A tryptophan on a strand of the target, a PAS domain-containing protein from Salinibacter, lies among leucine and arginine side chains and meets the first helix of a 63-residue minibinder. The binder's other two helices cover a largely hydrophobic, helical patch. All structures and effects on binding described here come from computation, not experiment.

Target sequence: MSTQSVPVVFRPDRGSASETKESPHTPMLYLDRSGTIQRANESARRALEYGINDTLEPCFFSHVHGRNLHRVMRDLAHMVSHRTQRTRWLLRLRTGNGRWRWYRAMARNHLDRANARIRVQLRPL

Starting binder, the first lead: LNLEGYDPDTVRDLRRDRAAGKLVPRDDPDAVATFTEAEADEMLRLLGAPPYLVRFLRSYIPQ

A model of the two together, with the target as the first chain:
């Protein structure tokens, strides 16, 4: 991995062990089928402006601006019920500072995997 | 900034906000959504209806 060696167990990143498709620099949320954020990596917490000791609001939908909420819920429900693989959004999310910020979001459906999650990659604008 | 493929109304909202140089404030009245009872019921059916999601969606149904 890094230079040709086996991926190092000593990677200093937060969270649990290394993940196969996660970069520590990529903001990532891991949702269950009901939209509960089961995990957020350090980059996602920073992108959402949560402080290191802040409790992240576990309901993804309560972060979503009302003008974007209906589409986001419909798209996630469609992923869960119809097994759609991907969706993406341009949306406003309420940050840990209590303000609205624009993001690009890409959701990928991994509910059929052993660690069943919908993975949401965030990119602040 | 490539915005191709996103919802056109949302792209318009983004362009307006960035041209104005404003962050949307915490108490933005446009951040309020509503759901009909039928819409909320369908979402709960599809998403698995945990108690917190039931409370969340029902809070968005007008009296």
């Amino acid at each position: 991995m890094s230079t040709q060696s086996v991926p190092v167990v000593f990677r200093p990143d937060r969270g649990s062990a290394s993940e196969t498709k996660e970069s520590p620099h990529t903001p990532m949320l891991y949702l269950d089928r009901s939209g509960t954020i089961q995990r957020a990596n350090e980059s996602a917490r920073r992108a959402l402006e949560y402080g290191i000791n802040d409790t992240l609001e576990p309901c993804f939908f309560s972060h979503v601006h009302g003008r974007n909420l209906h589409r986001v819920m419909r798209d996630l429900a469609h992923m869960v019920s119809h097994r759609t693989q991907r969706t993406r959004w341009l949306l406003r999310l309420r940050t840990g500072n209590g303000r609205w910020r624009w993001y690009r979001a890409m959701a990928r459906n991994h509910l059929d995997r052993a660690n069943a999650r919908i993975r949401v990659q965030l990119r602040p604008l | 900034l490539n915005l191709e493929g996103y919802d056109p109304d949302t792209v318009r909202d983004l362009r307006r906000d960035r041209a104005a140089g404003k962050l949307v404030p915490r108490d933005d009245p446009d951040a309020v959504a509503t759901f009909t009872e039928a819409e909320a019921d369908e979402m709960l059916r599809l998403l698995g209806a945990p108690p917190y999601l039931v409370r969340f969606l029902r809070s968005y149904i007008p009296q």

Each variant mutates the binder's current lead, and its mutations carry forward only if it becomes the new lead.

## Variant 1

Q: What do Thr10→Phe and Glu39→Ser do together?

A: They are expected to hurt. In helix 1, Phe10 keeps threonine's contacts with target Leu90 and Trp102 and adds Arg67, Asn68 and Arg92. However, binder Tyr6 loses target Arg88 and Trp89, and binder Asp7 loses its salt bridge, suggesting that the ring displaces its neighbours. Ser39, in helix 2, gives up only a faint contact with target His70.

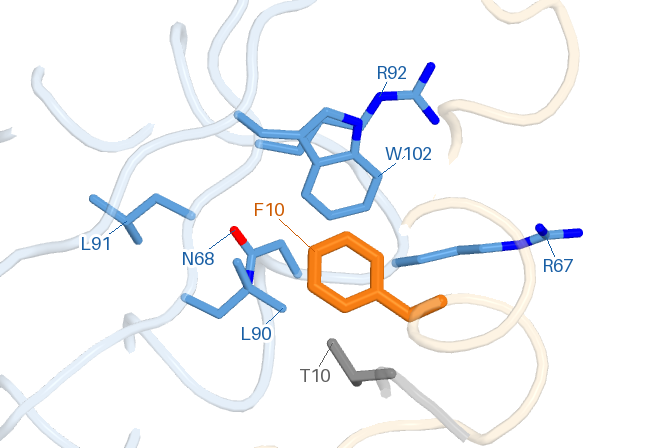
Thr10→Phe, with the old side chain gray, the new one orange, and target residues including Arg67, Leu90 and Trp102 blue. Each close-up shows one of several predicted models, with close polar atoms joined by dashes; the text goes by what most predictions agree on, which may be fewer bonds.

## Variant 2

Q: How do the loop mutations Asp7→Tyr and Phe35→Glu fare?

A: They come out far behind in the prediction. Asp7 pairs with target Arg71 in the lead, while Phe35 covers target Leu69, His70 and Met73. A carboxylate may suit that greasy patch poorly, but the variant cannot be placed reliably, so its contacts are unknown.

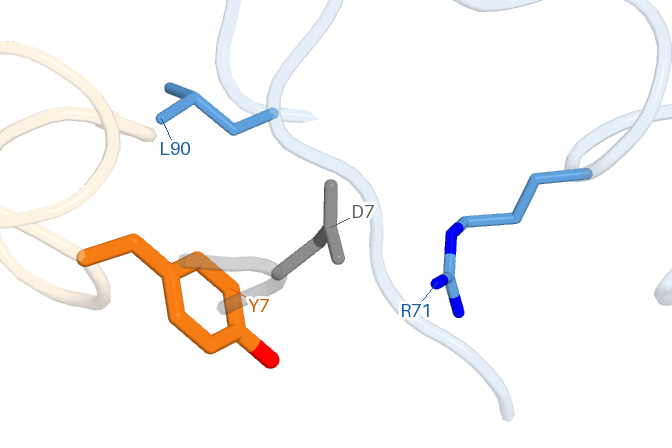
Asp7→Tyr, overlaid on the lead's pose, near target Arg71 and Leu90.

## Variant 3

Q: What follows from Glu4→Gln with Tyr60→Trp?

A: The pair is predicted to be harmful. Loop residue 4 keeps its backbone hydrogen bond to target Arg88. In helix 3, Trp60 loses tyrosine's contact with target Leu69, and binder Pro25 stops bonding to target Trp100. Neither mutation can be blamed individually.

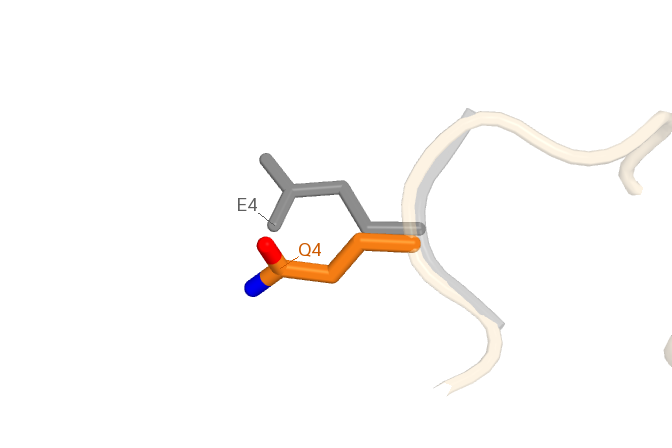
Glu4→Gln, with no target residue close enough to draw.

## Variant 4

Q: What does Phe35→Leu do alone?

A: It is expected to hurt badly. The smaller side chain retains target His70 but loses Leu69 and Met73, probably leaving hydrophobic surface uncovered in this lead.

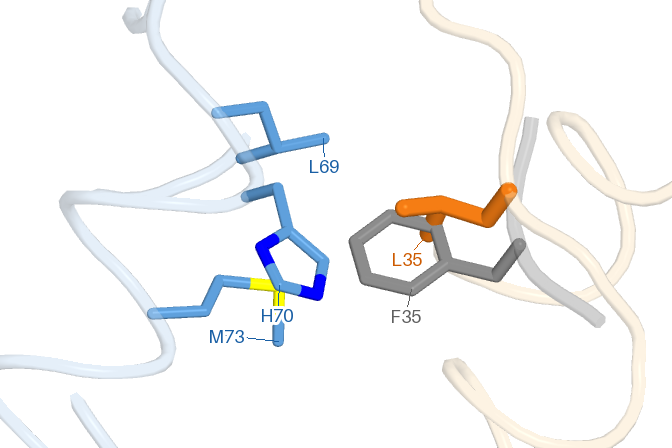
Phe35→Leu beside target Leu69, His70 and Met73.

## Variant 5

Q: How does Arg26→Ala compare with the current lead?

A: It is predicted to be harmless. This loop position loses hydrogen bonds to target Gly98 and Trp100, and alanine merely grazes Arg94, so those bonds appear dispensable.

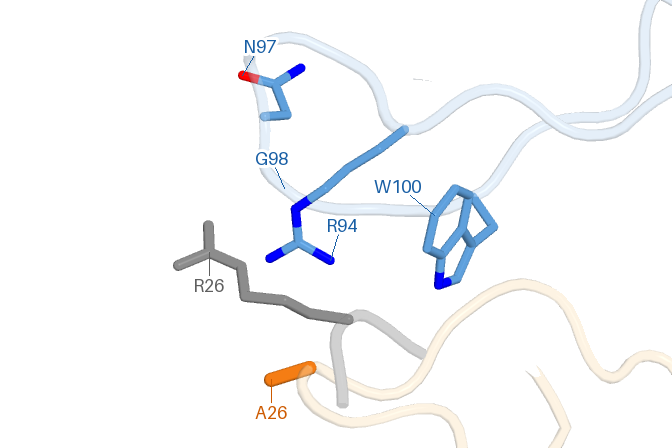
Arg26→Ala near target Arg94, Gly98 and Trp100.

## Variant 6

Q: What is the effect of Asp13→Ile plus Ala33→Leu?

A: The variant falls behind in the prediction. In helix 1, Ile13 still touches target Trp102 but cannot form aspartate's salt bridges to Arg67 and Arg92. Loop residue Leu33 keeps target Gly66 and adds His70. Either lost charge or added bulk could be responsible.

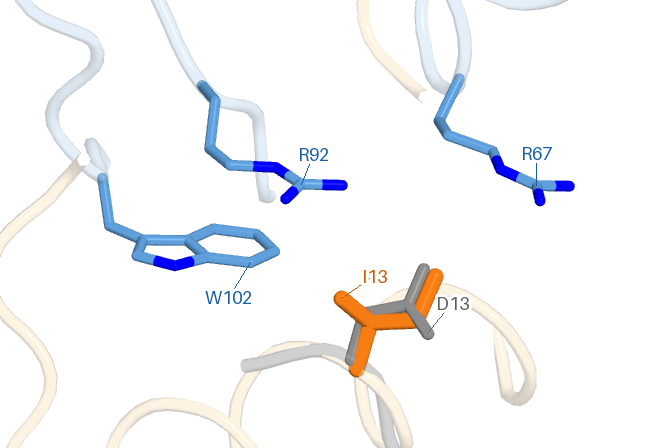
Asp13→Ile beside target Arg67, Arg92 and Trp102.

## Variant 7

Q: How does helix 1 respond to Thr10→Ile and Leu14→Arg?

A: The combination is expected to hurt. Both positions still meet target Leu90 and Trp102, and residue 14 still reaches target Leu125. The contacts show no cause, although arginine's charge may be costly among these hydrophobic partners.

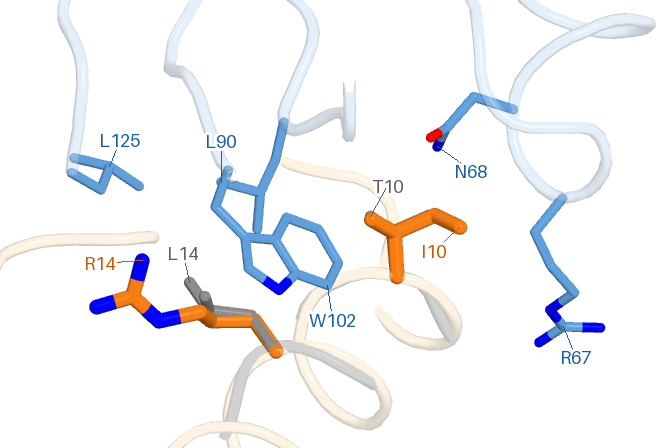
Thr10→Ile and Leu14→Arg near target Leu90, Trp102 and Leu125.

## Variant 8

Q: Where does Tyr60→Arg rank?

A: It comes out ahead in the prediction and becomes the current lead. Like tryptophan earlier, arginine gives up target Leu69 and finds no lasting partner, so the contacts do not explain the gain.

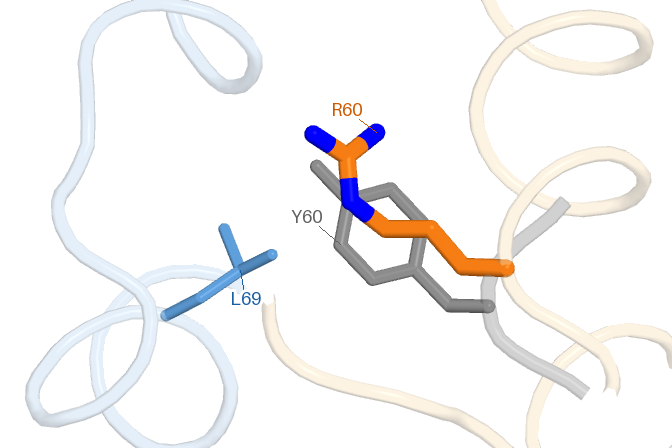
Tyr60→Arg near target Leu69.

## Variant 9

Q: What happens with Leu46→Glu in helix 2?

A: Predicted binding hardly changes. Glutamate preserves the contact with target Ala77 and the backbone hydrogen bond to Arg33, which needs no particular side chain. Binder Asp7 parts from target Arg71 without evident cost.

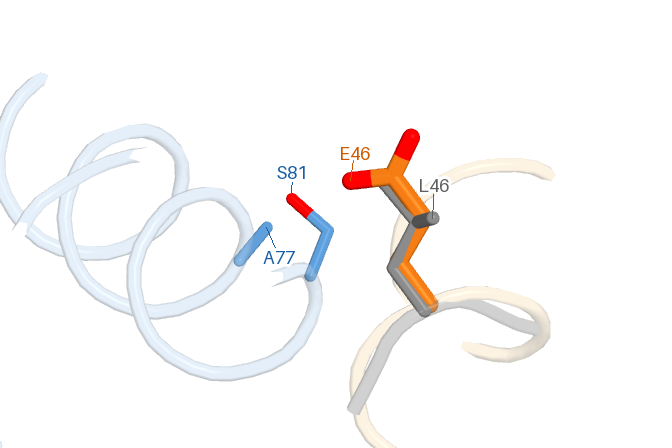
Leu46→Glu beside target Ala77 and Ser81.

## Variant 10

Q: How do Asn2→His and Asp7→Ala fare in the opening loop?

A: They are predicted to be harmless. His2 retains a backbone hydrogen bond to target Arg104. Ala7 still touches target Arg71 without the salt bridge, again suggesting that this charge pair adds little.

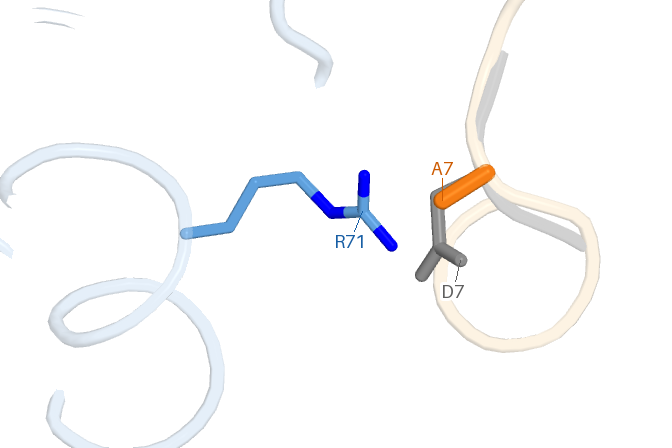
Asp7→Ala beside target Arg71.

## Variant 11

Q: What comes of Leu14→Phe with Pro25→Ala?

A: They are expected to help, and both enter the current lead. Phe14 offers a larger surface to the same target residues, Leu90, Trp102 and Leu125. In the loop, Pro25 only brushes target Trp100, whereas Ala25 makes a backbone-to-backbone hydrogen bond with it, plausibly because alanine has the amide hydrogen proline lacks. Binder Leu23 gains a similar bond with target Trp102. The credit cannot be divided here.

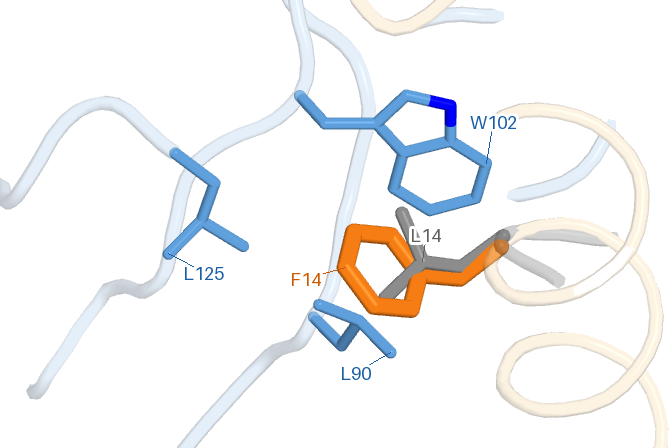
Leu14→Phe against target Leu90, Trp102 and Leu125.

## Variant 12

Q: What do Leu23→Ile and Leu47→Ile do?

A: Together they are predicted to be harmful. Loop residue 23 keeps its backbone bond but shifts its packing from target Trp102 to Leu125. In helix 2, Ile47 loses target Phe61 and the backbone hydrogen bond to Ser34. Branching nearer the backbone may fit poorly at either position.

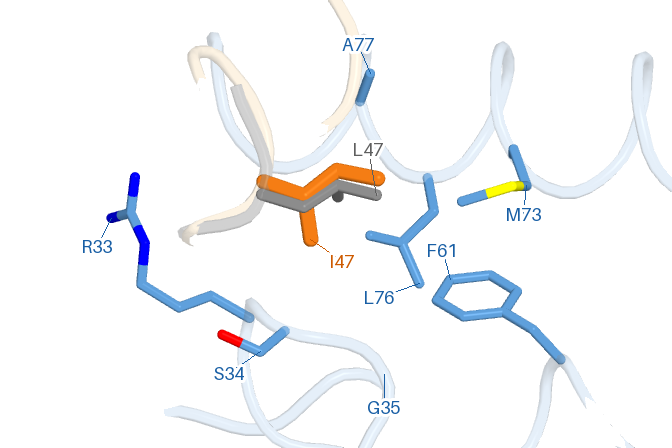
Leu47→Ile among target Ser34, Phe61, Leu76 and Ala77.

## Variant 13

Q: How does Leu1→Gln compare?

A: It draws level in the prediction. Leucine rests on target Arg104 and Leu125, while glutamine only skims Arg104. Packing at this probably mobile chain end seems to matter little.

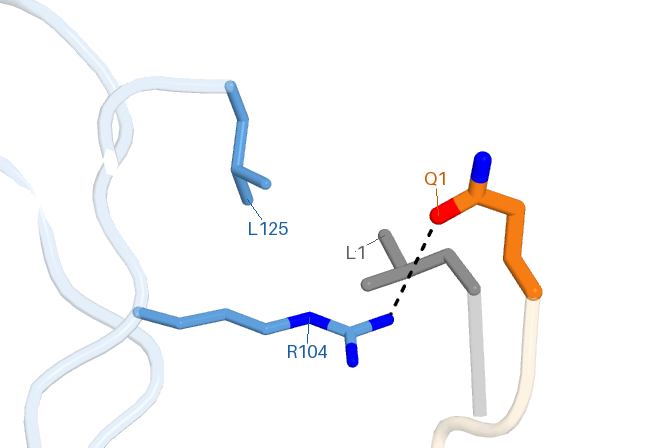
Leu1→Gln near target Arg104 and Leu125.

## Variant 14

Q: What results from Asp17→Leu and Asp28→Gly?

A: Little change in binding is expected. In helix 1, Leu17 stays against target Trp102 but loses the hydrogen bond to it and the salt bridge to Arg92. Loop residue 28 lets go of target His65, Arg92 and Trp100. These polar bonds may barely repay the cost of shedding water.

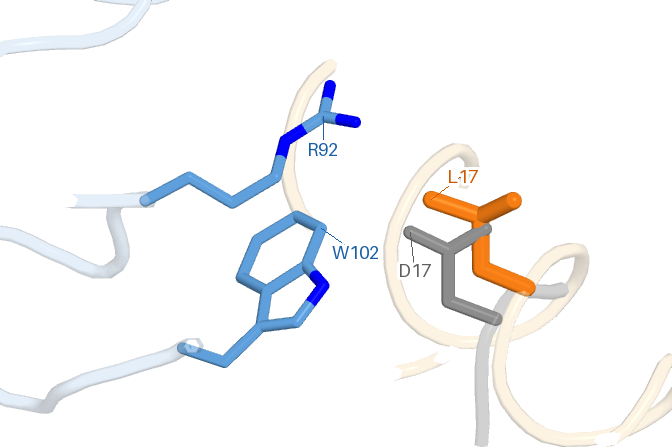
Asp17→Leu beside target Arg92 and Trp102.

## Variant 15

Q: Where does Phe35→Leu rank when combined with Tyr52→Ala?

A: The pair is predicted to be helpful and joins the current lead. Leu35 loses target Leu69 but this time holds Met73 as well as His70. In helix 3, Ala52 trades tyrosine's hydrogen bonds to target Ser34 and Thr36 for contact with Pro58. Binder Glu39, Leu47 and Phe56 gain interactions with target His70, Val80 and Cys59, respectively.

Removing both rings may let the binder settle differently. The lead has also changed since variant 4, so Ala52 cannot take sole credit for the reversal.

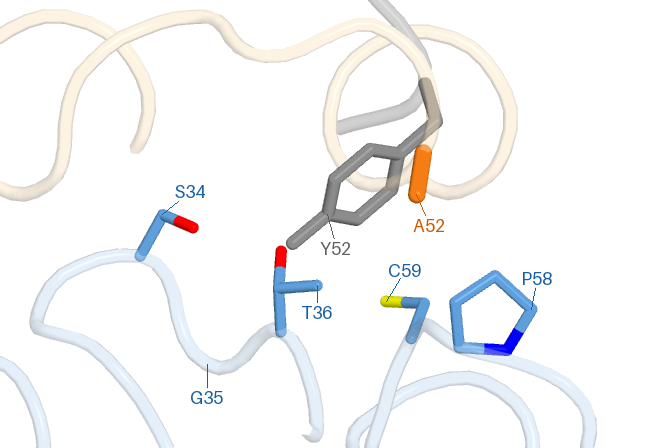
Tyr52→Ala near target Ser34, Thr36, Pro58 and Cys59.

## Variant 16

Q: What is the effect of Phe14→Val?

A: It is predicted to be harmless. Valine reaches the same target trio of Leu90, Trp102 and Leu125. A ring therefore seems unnecessary, hinting that Pro25→Ala matters more in variant 11.

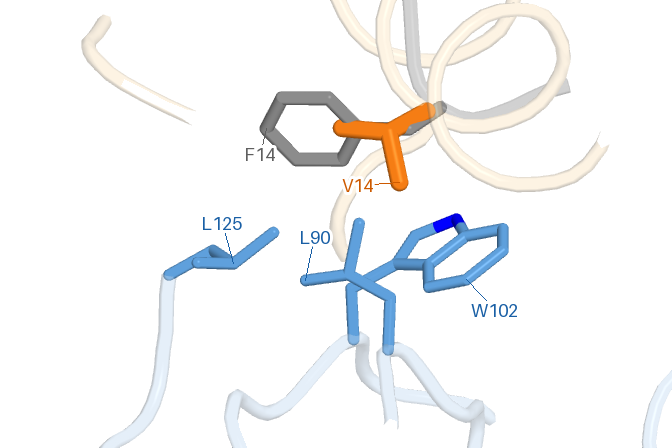
Phe14→Val against target Leu90, Trp102 and Leu125.

## Variant 17

Q: How do Val32→Gln and Glu39→Ser fare?

A: They roughly match the current lead in the prediction. Loop residue 32 remains at the fringe, near target Gly66. Ser39 drops the hydrogen bond to target His70, which apparently contributes little.

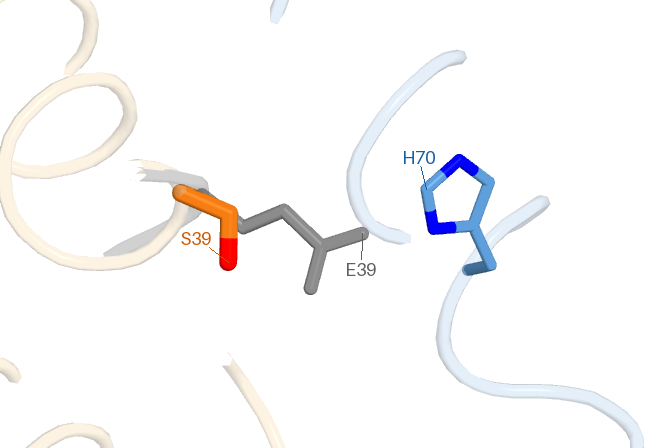
Glu39→Ser near target His70.

## Variant 18

Q: What does Asp13→Val do?

A: Expected binding stays about the same. Valine keeps target Trp102 while losing the salt bridges to Arg67 and Arg92. Lost charge alone is thus an unlikely explanation for variant 6, where Leu33 or isoleucine's size may be at fault.

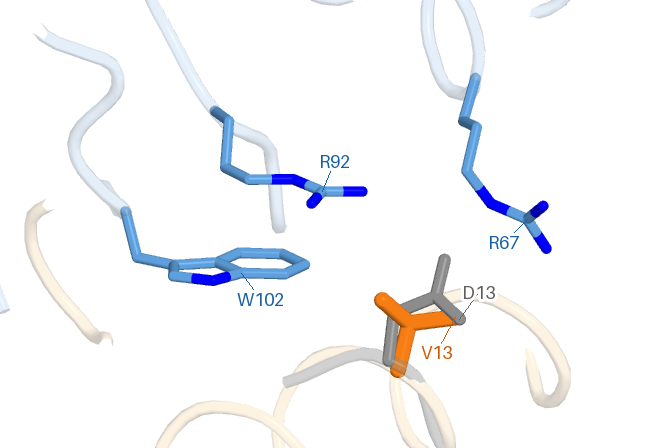
Asp13→Val beside target Arg67, Arg92 and Trp102.

## What this target wants

Variant 15 is the best design, far ahead of the start in the prediction. It carries Leu14→Phe, Pro25→Ala, Phe35→Leu, Tyr52→Ala and Tyr60→Arg.

Final sequence: LNLEGYDPDTVRDFRRDRAAGKLVARDDPDAVATLTEAEADEMLRLLGAPPALVRFLRSRIPQ

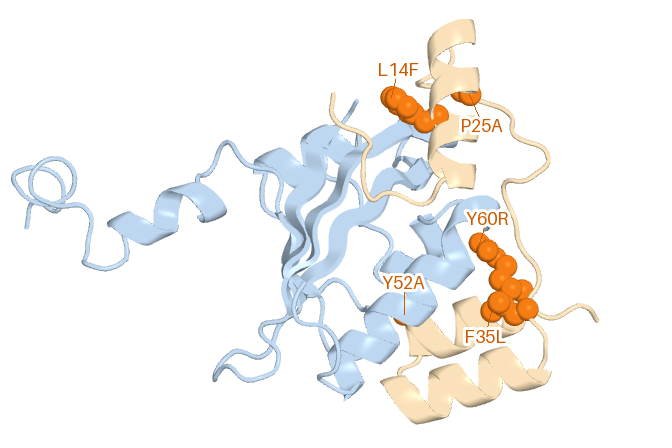
The final complex, with the target pale blue, the binder pale orange and the mutated side chains as orange spheres.

Along the target's strands, the predictions favor a hydrophobic binder residue 14, either phenylalanine or valine, against target Leu90, Trp102 and Leu125, with binder Tyr6 and Thr10 packed alongside. They also favor a loop whose Leu23 and Ala25 bond to the backbone of target Trp102 and Trp100.

On the helical patch, binder Leu35, Met43, Leu47, Leu53 and Phe56 supply hydrophobic cover around target Phe61 and Met73. Leu35 is favored only in the later design containing Ala52, and arginine is preferred at binder position 60 for unclear reasons. The salt bridges from binder positions 7, 13, 17 and 28 appear replaceable in the combinations tried.

The predictions discourage charge at binder positions 14 and 35, large side chains at 10 and 33, and isoleucine at 23 and 47, though each of these warnings rests on paired mutations.